Side-chain replacements in an antibody Fv directed at a MoaD/ThiS family protein

The binder, an antibody Fv, covers a surface of helices and loops on a MoaD/ThiS family protein from Gammaproteobacteria. All structures and binding outcomes described here come from computation, and none has been measured. Residues are numbered sequentially along each chain, not by an antibody numbering scheme.

Target sequence: MTTVTVRIPSPLRSHADGQAELTVSGATVGEILVELARRYPALGQRLLTPEGAVRPYVNLFVGERNLNALAGLDTPLQGGEVISVLPAVAGGQRGKGIRRA

Starting design: VH: EVQLQESGPSLVKPSQTLSLTCSVTGDSITIGAWSWIRKFPGNKLEYMGYITKDGNTNYHPSLKSRISITRDTSKNQHYLQLSSVTTEDTATYYCANLSRGYWGEGTLVTVSA VL: DIVLTQSPATLSVTPGDSVSLSCRASQSVGRSLHWYQQKSHESPRLLIKYAEVLMSGIPSRFSGSGSGTDFTLSINSVETEDFGMYFCQQSRSYSQTFGGGTKLEIK

In silico complex, binder last:
Amino acid sequence: MTTVTVRIPSPLRSHADGQAELTVSGATVGEILVELARRYPALGQRLLTPEGAVRPYVNLFVGERNLNALAGLDTPLQGGEVISVLPAVAGGQRGKGIRRA
Amino acid sequence: EVQLQESGPSLVKPSQTLSLTCSVTGDSITIGAWSWIRKFPGNKLEYMGYITKDGNTNYHPSLKSRISITRDTSKNQHYLQLSSVTTEDTATYYCANLSRGYWGEGTLVTVSA
Amino acid sequence: DIVLTQSPATLSVTPGDSVSLSCRASQSVGRSLHWYQQKSHESPRLLIKYAEVLMSGIPSRFSGSGSGTDFTLSINSVETEDFGMYFCQQSRSYSQTFGGGTKLEIK
Repeated sequence: MTTVTVRIPSPLRSHADGQAELTVSGATVGEILVELARRYPALGQRLLTPEGAVRPYVNLFVGERNLNALAGLDTPLQGGEVISVLPAVAGGQRGKGIRRA
Repeated sequence: EVQLQESGPSLVKPSQTLSLTCSVTGDSITIGAWSWIRKFPGNKLEYMGYITKDGNTNYHPSLKSRISITRDTSKNQHYLQLSSVTTEDTATYYCANLSRGYWGEGTLVTVSA
Repeated sequence: DIVLTQSPATLSVTPGDSVSLSCRASQSVGRSLHWYQQKSHESPRLLIKYAEVLMSGIPSRFSGSGSGTDFTLSINSVETEDFGMYFCQQSRSYSQTFGGGTKLEIK
């Protein structure tokens, strides 16, 4: 049984029973996300489009590597990895921009 | 709308290199494994391999001595080269992003003397 | 390679019938098993991801189930537009594979 740890950022923890980390079984990143969505539907809706793609304002990392440098949702897992869910800067929190005169 | 389109010659002689281009247009794809798949006569589908945005590749072991997948990110294109082809390489070739369910229209390549 | 064996090879049915298509893997793929429809002269169309997740725009008469090695695609009340080839595909390994297909045809 391949298991990994999924780290949930603070804004999404209310959709995961307040948990910062979840242990999830799955053979690929895509399988992990589908299992998360099955257990926590509201979390799933924040991470995935209805088409099953990662929302544009969400970044996913396996260890230190962005999924864009890996095989995306088809990235195989060996067990013991940490998957980090992070907000993308462009779609997340906004401070003052240079062009906001 | 993301659209994928294959292009290249439809006829290749045995022992030559098959070269195809996949052109991607539309919205950006943020998670990037770009795959080549072929369909043989008789409806058998074979996954050939992928390339990521960063240029990392993975090839099906049966093809790894003959296949090269490359990418030009400035043109939003990726390329298949399959060397030393035989008539057994006759197939319809698709480019795809399998995790998103995006497929090109496919292009038939016939390998014939 | 993980071999995917689809059965039956052909299903002949009348519109309105309900059908189940089987895909069996030679080793466990977890839930990383996906279903495609392909009609003549068309590209494959993704119906179901990860065994049971229905893709947007796919009619609710389609459903999927299974995990590990045994998977089923079900079509409740087949419509005339549903006839064609159905393939399963596994993404558990980097060497992804497809099943041999099931042809759904009008009786």

In the starting design, the first current lead, the light chain meets the target helix bearing Gly30, Glu31 and Val34 and reaches target Ala27, Thr28, Asp74 and Pro76. The heavy chain lies mainly along target Leu67 to Ala71. Each variant is made from the current lead and compared with it.

If the binder undergoes heavy-chain Ser99Asp, its complex with the target is predicted to form far less readily. The CDR-H3 serine grazes target Leu73 and Asp74, whereas the variant cannot be placed reliably on the target. A carboxylate beside Asp74 probably brings charge repulsion. Serine is kept.

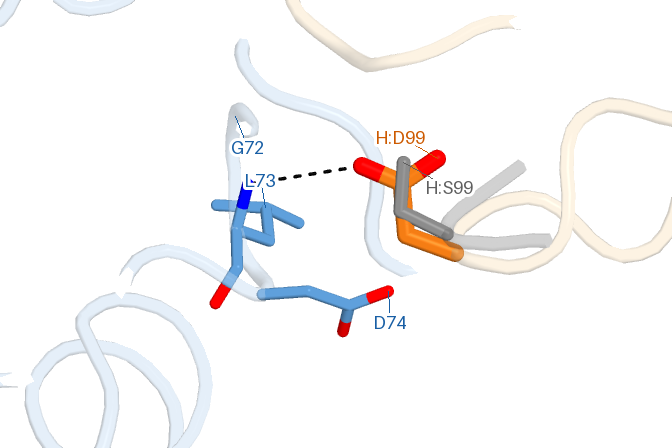
Heavy-chain Ser99Asp near target Gly72, Leu73 and Asp74, with the old side chain gray, the new one orange and target residues blue. Only one of the repeated predictions is pictured each time, with dashes for its possible hydrogen bonds; the text follows the consensus of the predictions, so the two can differ.

Introduced together, light-chain Arg31Asn + Tyr50Gly give a predicted affinity that is severely compromised. Arg31 in CDR-L1 lies against target Glu31, makes a backbone hydrogen bond to it and forms a salt bridge with Glu35. Tyr50 in CDR-L2 covers target Gly30, Glu31 and Val34. The variant, which has no dependable binding mode, gives up both a charge and a ring, and their effects cannot be separated. Neither replacement is retained.

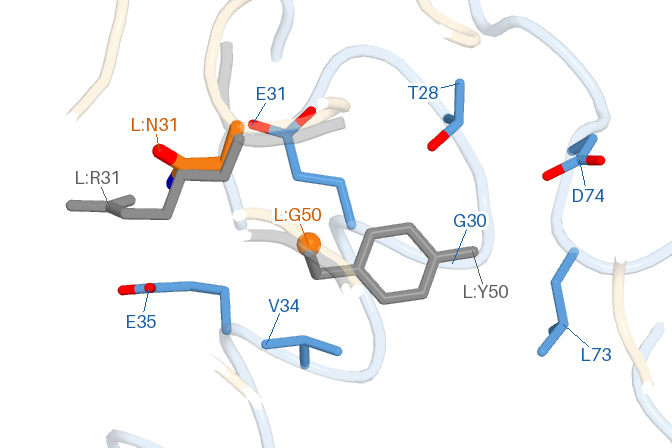
Light-chain Arg31Asn + Tyr50Gly laid onto the earlier pose, near target Gly30, Glu31, Val34 and Glu35.

Where light-chain Tyr50His is made, computed affinity drops steeply. The fit of tyrosine against target Gly30, Glu31 and Val34 gives way to an uncertain placement. Glycine leaves a flat spot on a helix, and the smaller, more polar imidazole may cover it and the neighbouring valine poorly. Tyrosine stays.

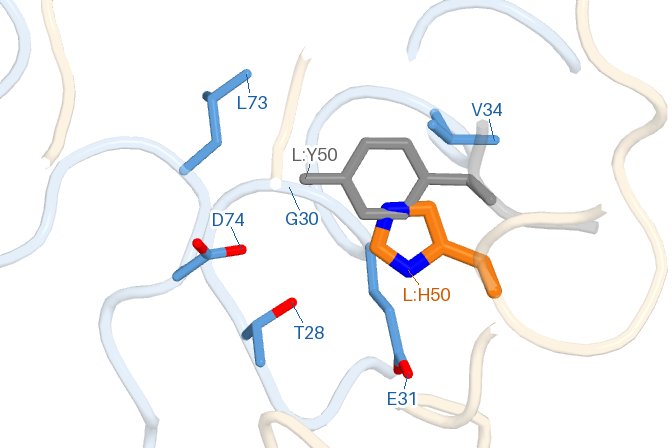
Light-chain Tyr50His near target Gly30, Glu31 and Val34.

The modelled interface after light-chain Arg92Lys is plausibly as stable as before. Both side chains rest against target Ala27 from CDR-L3, suggesting that either long, basic residue serves here. With no clear gain, the current lead keeps arginine.

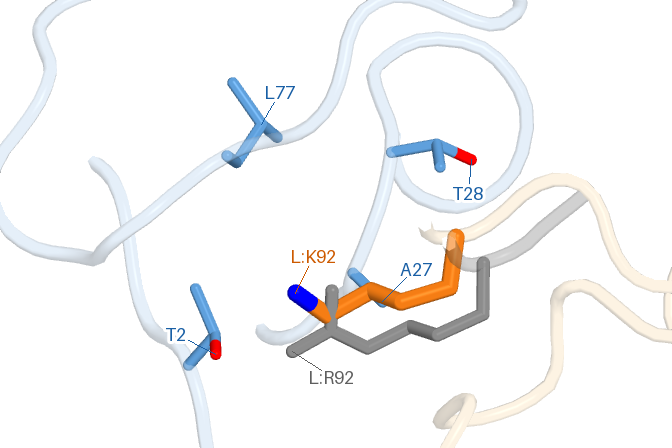
Light-chain Arg92Lys near target Thr2, Ala27, Thr28 and Leu77.

With light-chain Arg31Leu in place, the binder is predicted to bind much worse. Arginine engages target Glu31 and Glu35, while the leucine variant finds no well-defined position. Leucine cannot form the salt bridge and would set a hydrophobic group beside acidic residues, a likely reason for the loss. It is discarded.

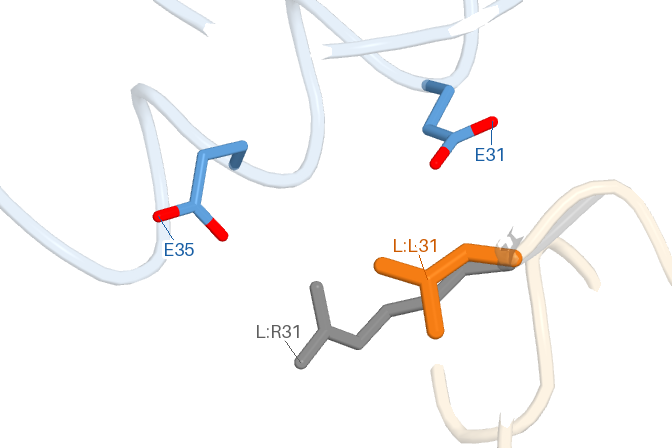
Light-chain Arg31Leu laid onto the earlier pose, beside target Glu31 and Glu35.

There is reason to expect that light-chain Ser32Arg makes binding much weaker. This CDR-L1 serine hydrogen-bonds to target Thr28 and Glu31, and no trustworthy complex emerges with arginine. Although the new charge complements Glu31, the side chain is probably too long for a site where a small hydroxyl already reaches its partners. Serine remains.

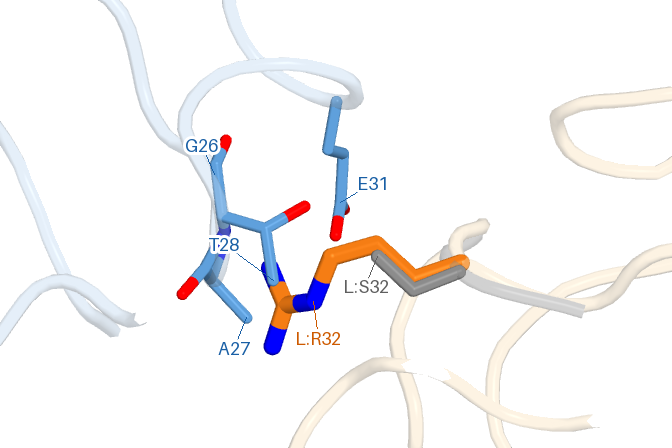
Light-chain Ser32Arg laid onto the earlier pose, near target Ala27, Thr28 and Glu31.

If the binder undergoes heavy-chain Ser99Leu, the complex is expected to form less readily. Serine's slight contact with target Leu73 and Asp74 is replaced by an unresolved binding mode. Leucine might suit Leu73, but it offers no polar partner to Asp74, which may explain the decline. The current lead stands.

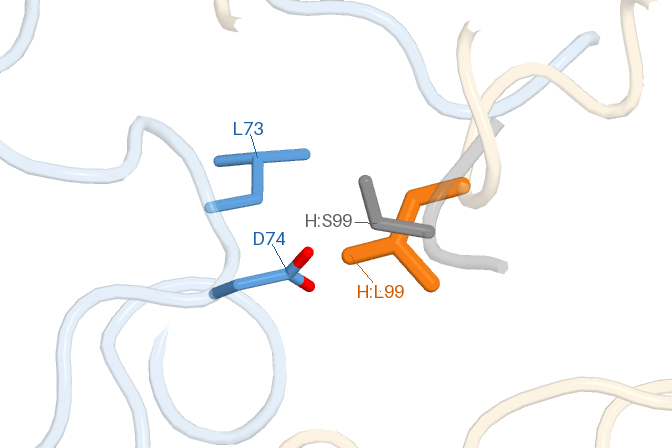
Heavy-chain Ser99Leu beside target Leu73 and Asp74.

Introduced into the binder, light-chain Glu52Leu gives a computed affinity that is compromised. The CDR-L2 glutamate only brushes target Arg38, and the variant's position is uncertain. Lost long-range attraction to that arginine is possible, but so slight a contact does not establish a cause. Glutamate is kept.

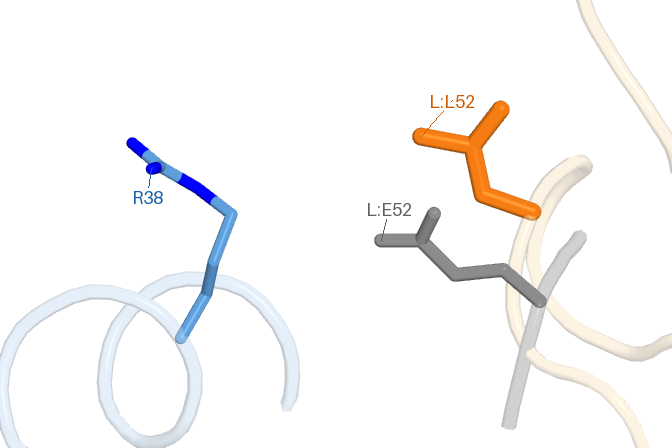
Light-chain Glu52Leu near target Arg38.

Where light-chain Ser91Thr is made, predicted affinity falls sharply. The CDR-L3 serine sits at the edge of contact with target Thr28 and Asp74, and the threonine variant does not settle reliably on the target. Threonine retains the hydroxyl, so its extra methyl may crowd the site or disturb the loop, although the contacts do not show this. It is not adopted.

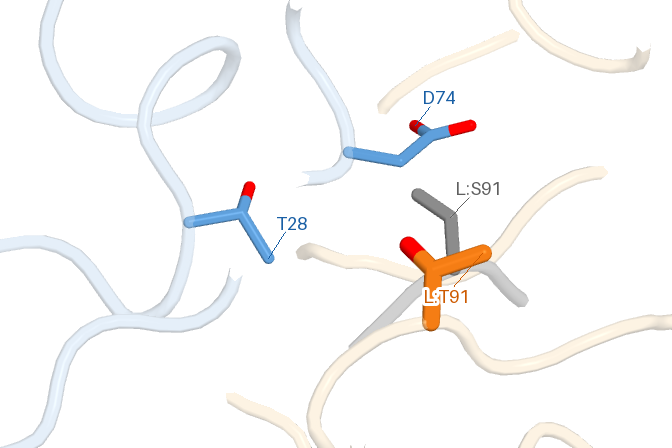
Light-chain Ser91Thr near target Thr28 and Asp74.

The modelled interface after heavy-chain Ile31Asn + Lys53Ala is plausibly more stable. Ile31 in CDR-H1 lies against target Val54 and Leu67, whereas asparagine merely skims Asn68. At position 53 in CDR-H2, lysine and alanine both touch target Asn68 only lightly. Elsewhere, heavy-chain Thr52 gains contact with target Ala69, and light-chain Ser32 with target Glu31. Shedding bulk may let the loops settle closer, but neither replacement can be credited alone. The double variant becomes the current lead.

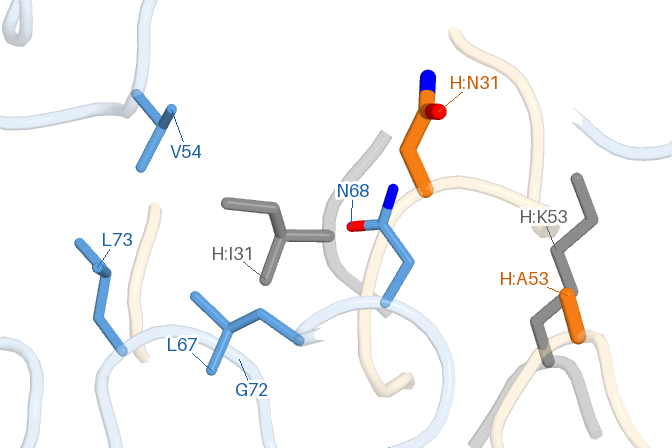
Heavy-chain Ile31Asn + Lys53Ala near target Val54, Leu67 and Asn68.

With light-chain Arg31Lys + Gln96Thr in place, the binder is expected to bind far worse. In the current lead, Arg31 retains its contact and backbone hydrogen bond with target Glu31, though not the Glu35 salt bridge, and Gln96 in CDR-L3 hydrogen-bonds to target Asp74. The variant has no dependable placement. Lysine preserves charge but lacks the guanidinium group, and threonine may be too short to reach Asp74, so either could be responsible. Both are dropped.

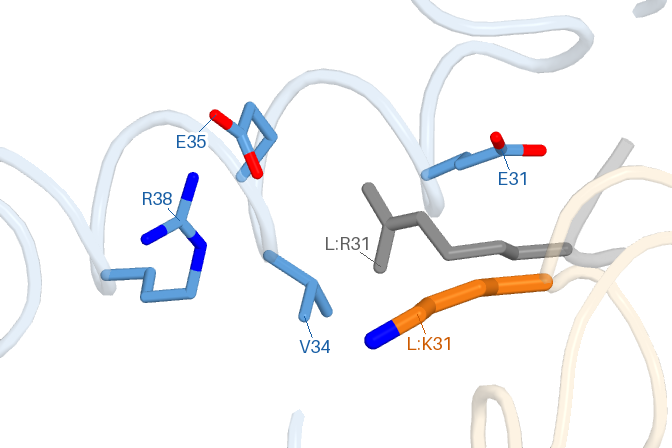
Light-chain Arg31Lys near target Glu31, Val34, Glu35 and Arg38.

There is reason to expect that light-chain Tyr94Phe makes binding neither stronger nor weaker. The CDR-L3 tyrosine leans on target Pro76, but phenylalanine has no persistent target contact, and the binder shifts. Heavy-chain Gly32 gains a backbone hydrogen bond with target Asn68, heavy-chain Asp54 a salt bridge with target Arg65, and light-chain Val53 a contact with target Glu51. Heavy-chain Thr52 and Asp54 lose contact with target Ala69, and light-chain Arg31 loses its backbone bond to target Glu31. These changes appear to cancel, and tyrosine is retained.

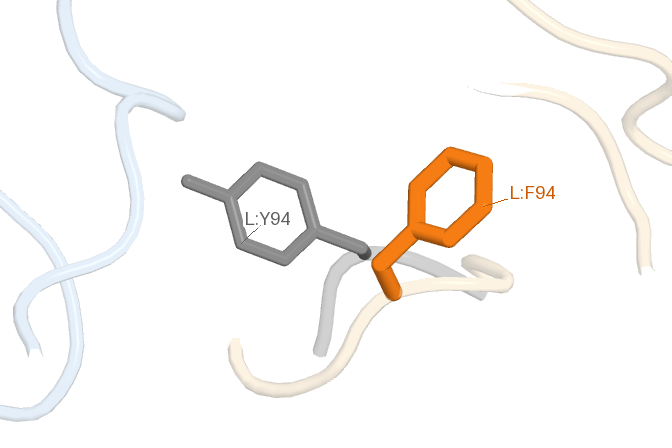
Light-chain Tyr94Phe with the old binder laid onto the new pose, where no target residue is close enough to be drawn.

If the binder undergoes light-chain Arg92Leu, the complex is predicted to form far less readily. Arginine here rests against target Ala27 and, in the current lead, also hydrogen-bonds to the backbone of Leu77. The leucine variant cannot be positioned with confidence. Since lysine was tolerated in the starting design, the site probably favors a long side chain with a charged, hydrogen-donating tip. Arginine stays.

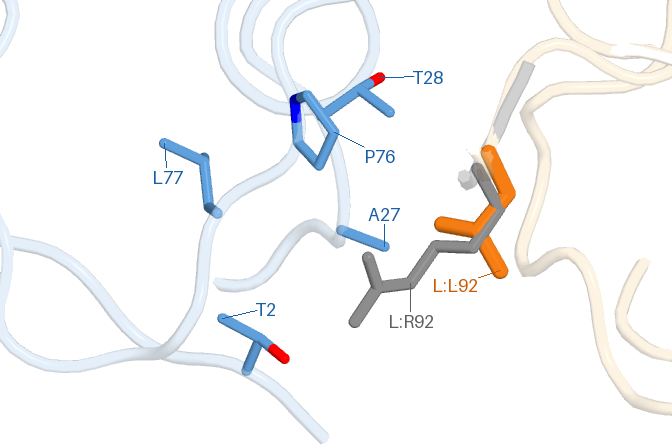
Light-chain Arg92Leu near target Ala27, Pro76 and Leu77.

Introduced together, heavy-chain Asn56Ser + Ser99Tyr give a modelled affinity that is greatly compromised. Asn56 in CDR-H2 hydrogen-bonds to the backbone of target Ala69, and Ser99 grazes target Leu73 and Asp74. No reliable complex is obtained for the pair. Serine may fall short of Ala69, or the rigid ring may fit badly near Asp74, but this variant cannot distinguish the two. Neither is carried forward.

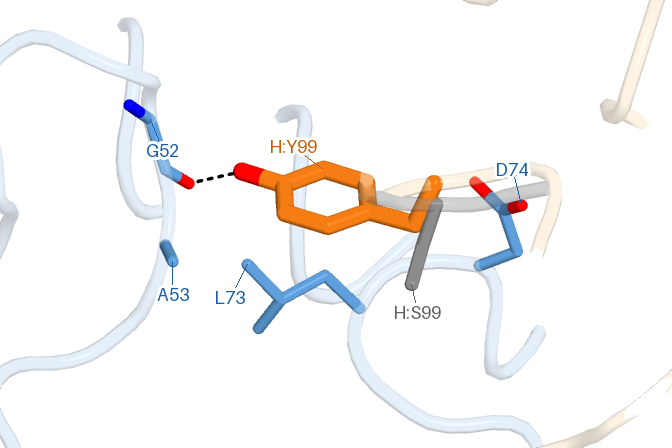
Heavy-chain Ser99Tyr near target Gly52, Ala53, Leu73 and Asp74.

Where light-chain Tyr50Phe is made, predicted affinity is essentially preserved. Phenylalanine covers target Gly30, Glu31 and Val34 as tyrosine does and adds Leu73, while light-chain Ser32 loses some packing against target Glu31. Set beside the histidine result, this suggests that the six-membered ring matters and the hydroxyl is dispensable. The current lead keeps tyrosine.

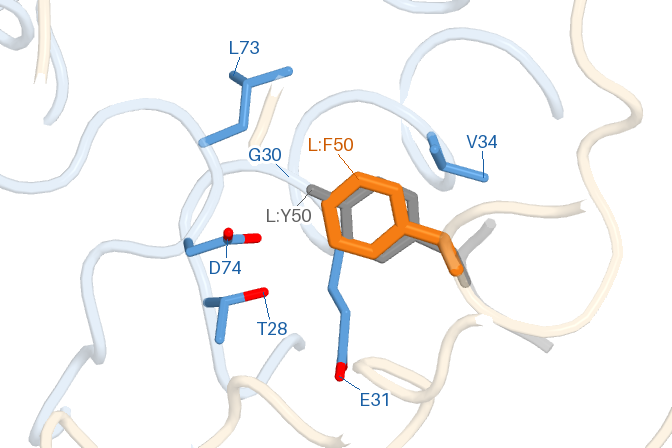
Light-chain Tyr50Phe near target Gly30, Glu31, Val34 and Leu73.

The modelled interface after heavy-chain Thr52Ser is plausibly much more stable. The CDR-H2 threonine lies against target Ala69 and Leu70. Serine keeps the Ala69 contact and hydrogen-bonds to the backbone of Asn68. Heavy-chain Tyr50 now meets target Leu70, and heavy-chain Asp54 gains contact and a backbone hydrogen bond with target Asn68, although light-chain Ser32 loses packing against target Glu31. Removing the methyl probably lets the loop lie closer to the target backbone. This variant becomes the current lead.

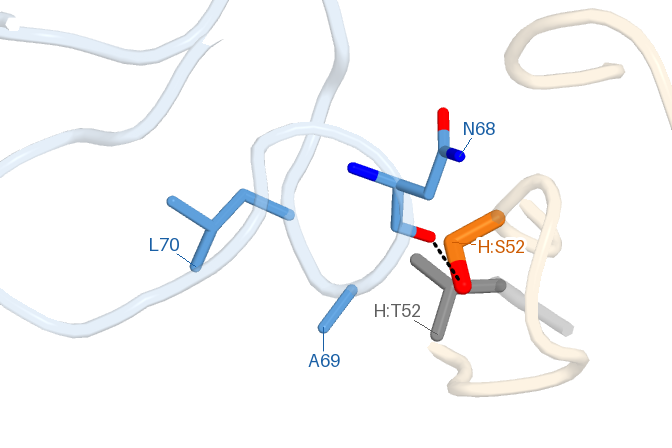
Heavy-chain Thr52Ser beside target Asn68, Ala69 and Leu70.

With heavy-chain Ser99Arg in place, the binder is predicted to bind better. Serine in the current lead only skims target Leu73, whereas arginine extends along Leu73 and Asp74 and forms a salt bridge with the latter. Light-chain Lys49, in the framework, gains a hydrogen bond to the backbone of target Glu51. Light-chain Ser91 and Tyr94 lose contacts with target Asp74 and Ala71, respectively. A flexible chain with a positive tip appears to suit this spot, consistent with the poorer results for aspartate and leucine. The replacement is kept.

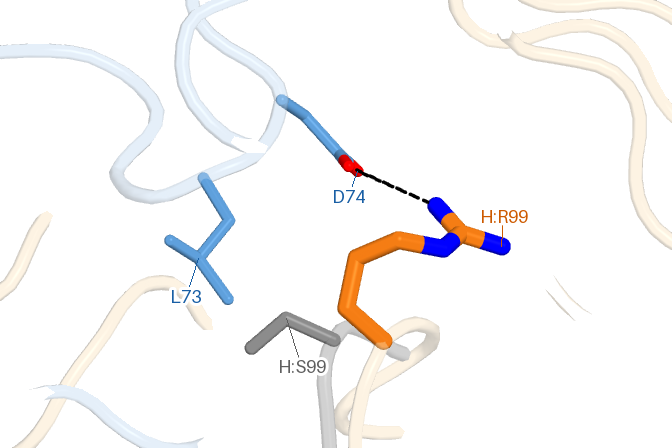
Heavy-chain Ser99Arg beside target Leu73 and Asp74.

The best design overall therefore carries heavy-chain Ile31Asn + Thr52Ser + Lys53Ala + Ser99Arg, with the light chain unchanged. Its interface is modelled with confidence, and its predicted binding is far better than that of the starting design.

Final design: VH: EVQLQESGPSLVKPSQTLSLTCSVTGDSITNGAWSWIRKFPGNKLEYMGYISADGNTNYHPSLKSRISITRDTSKNQHYLQLSSVTTEDTATYYCANLRRGYWGEGTLVTVSA VL: DIVLTQSPATLSVTPGDSVSLSCRASQSVGRSLHWYQQKSHESPRLLIKYAEVLMSGIPSRFSGSGSGTDFTLSINSVETEDFGMYFCQQSRSYSQTFGGGTKLEIK

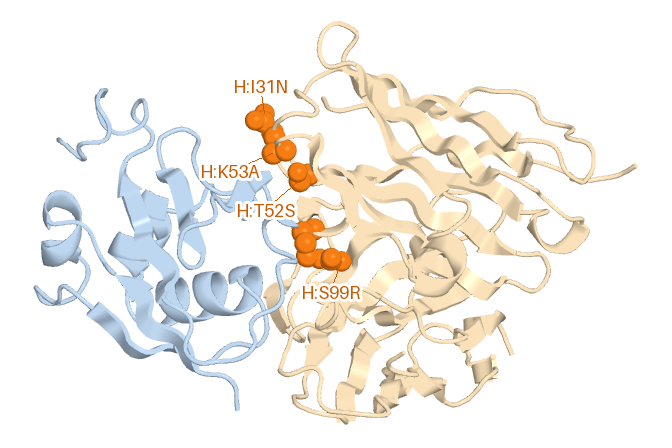
The whole final complex, with the target pale blue, the binder pale orange and side chains that differ from the start as orange spheres.

Along target Asn68 to Ala71, the predictions favor a CDR-H2 that approaches closely and hydrogen-bonds to the backbone. This means serine rather than threonine at heavy-chain 52, with heavy-chain Tyr50, Asp54 and Asn56 supplying further contacts. Heavy-chain Asn31 and Ala53 are supported only as a pair. Target Asp74 is best met by arginine at heavy-chain 99, alongside the hydrogen bond from light-chain Gln96.

On the helix bearing target Glu31, the predictions favor arginine at light-chain 31, a small hydroxyl at light-chain 32, and tyrosine or phenylalanine at light-chain 50. Near target Ala27 they favor arginine or lysine at light-chain 92, while light-chain 94 tolerates phenylalanine with a shift in pose. They weigh against aspartate or leucine at heavy-chain 99, leucine at light-chain 31, 52 or 92, histidine at light-chain 50, and enlarging the serines at light-chain 32 and 91.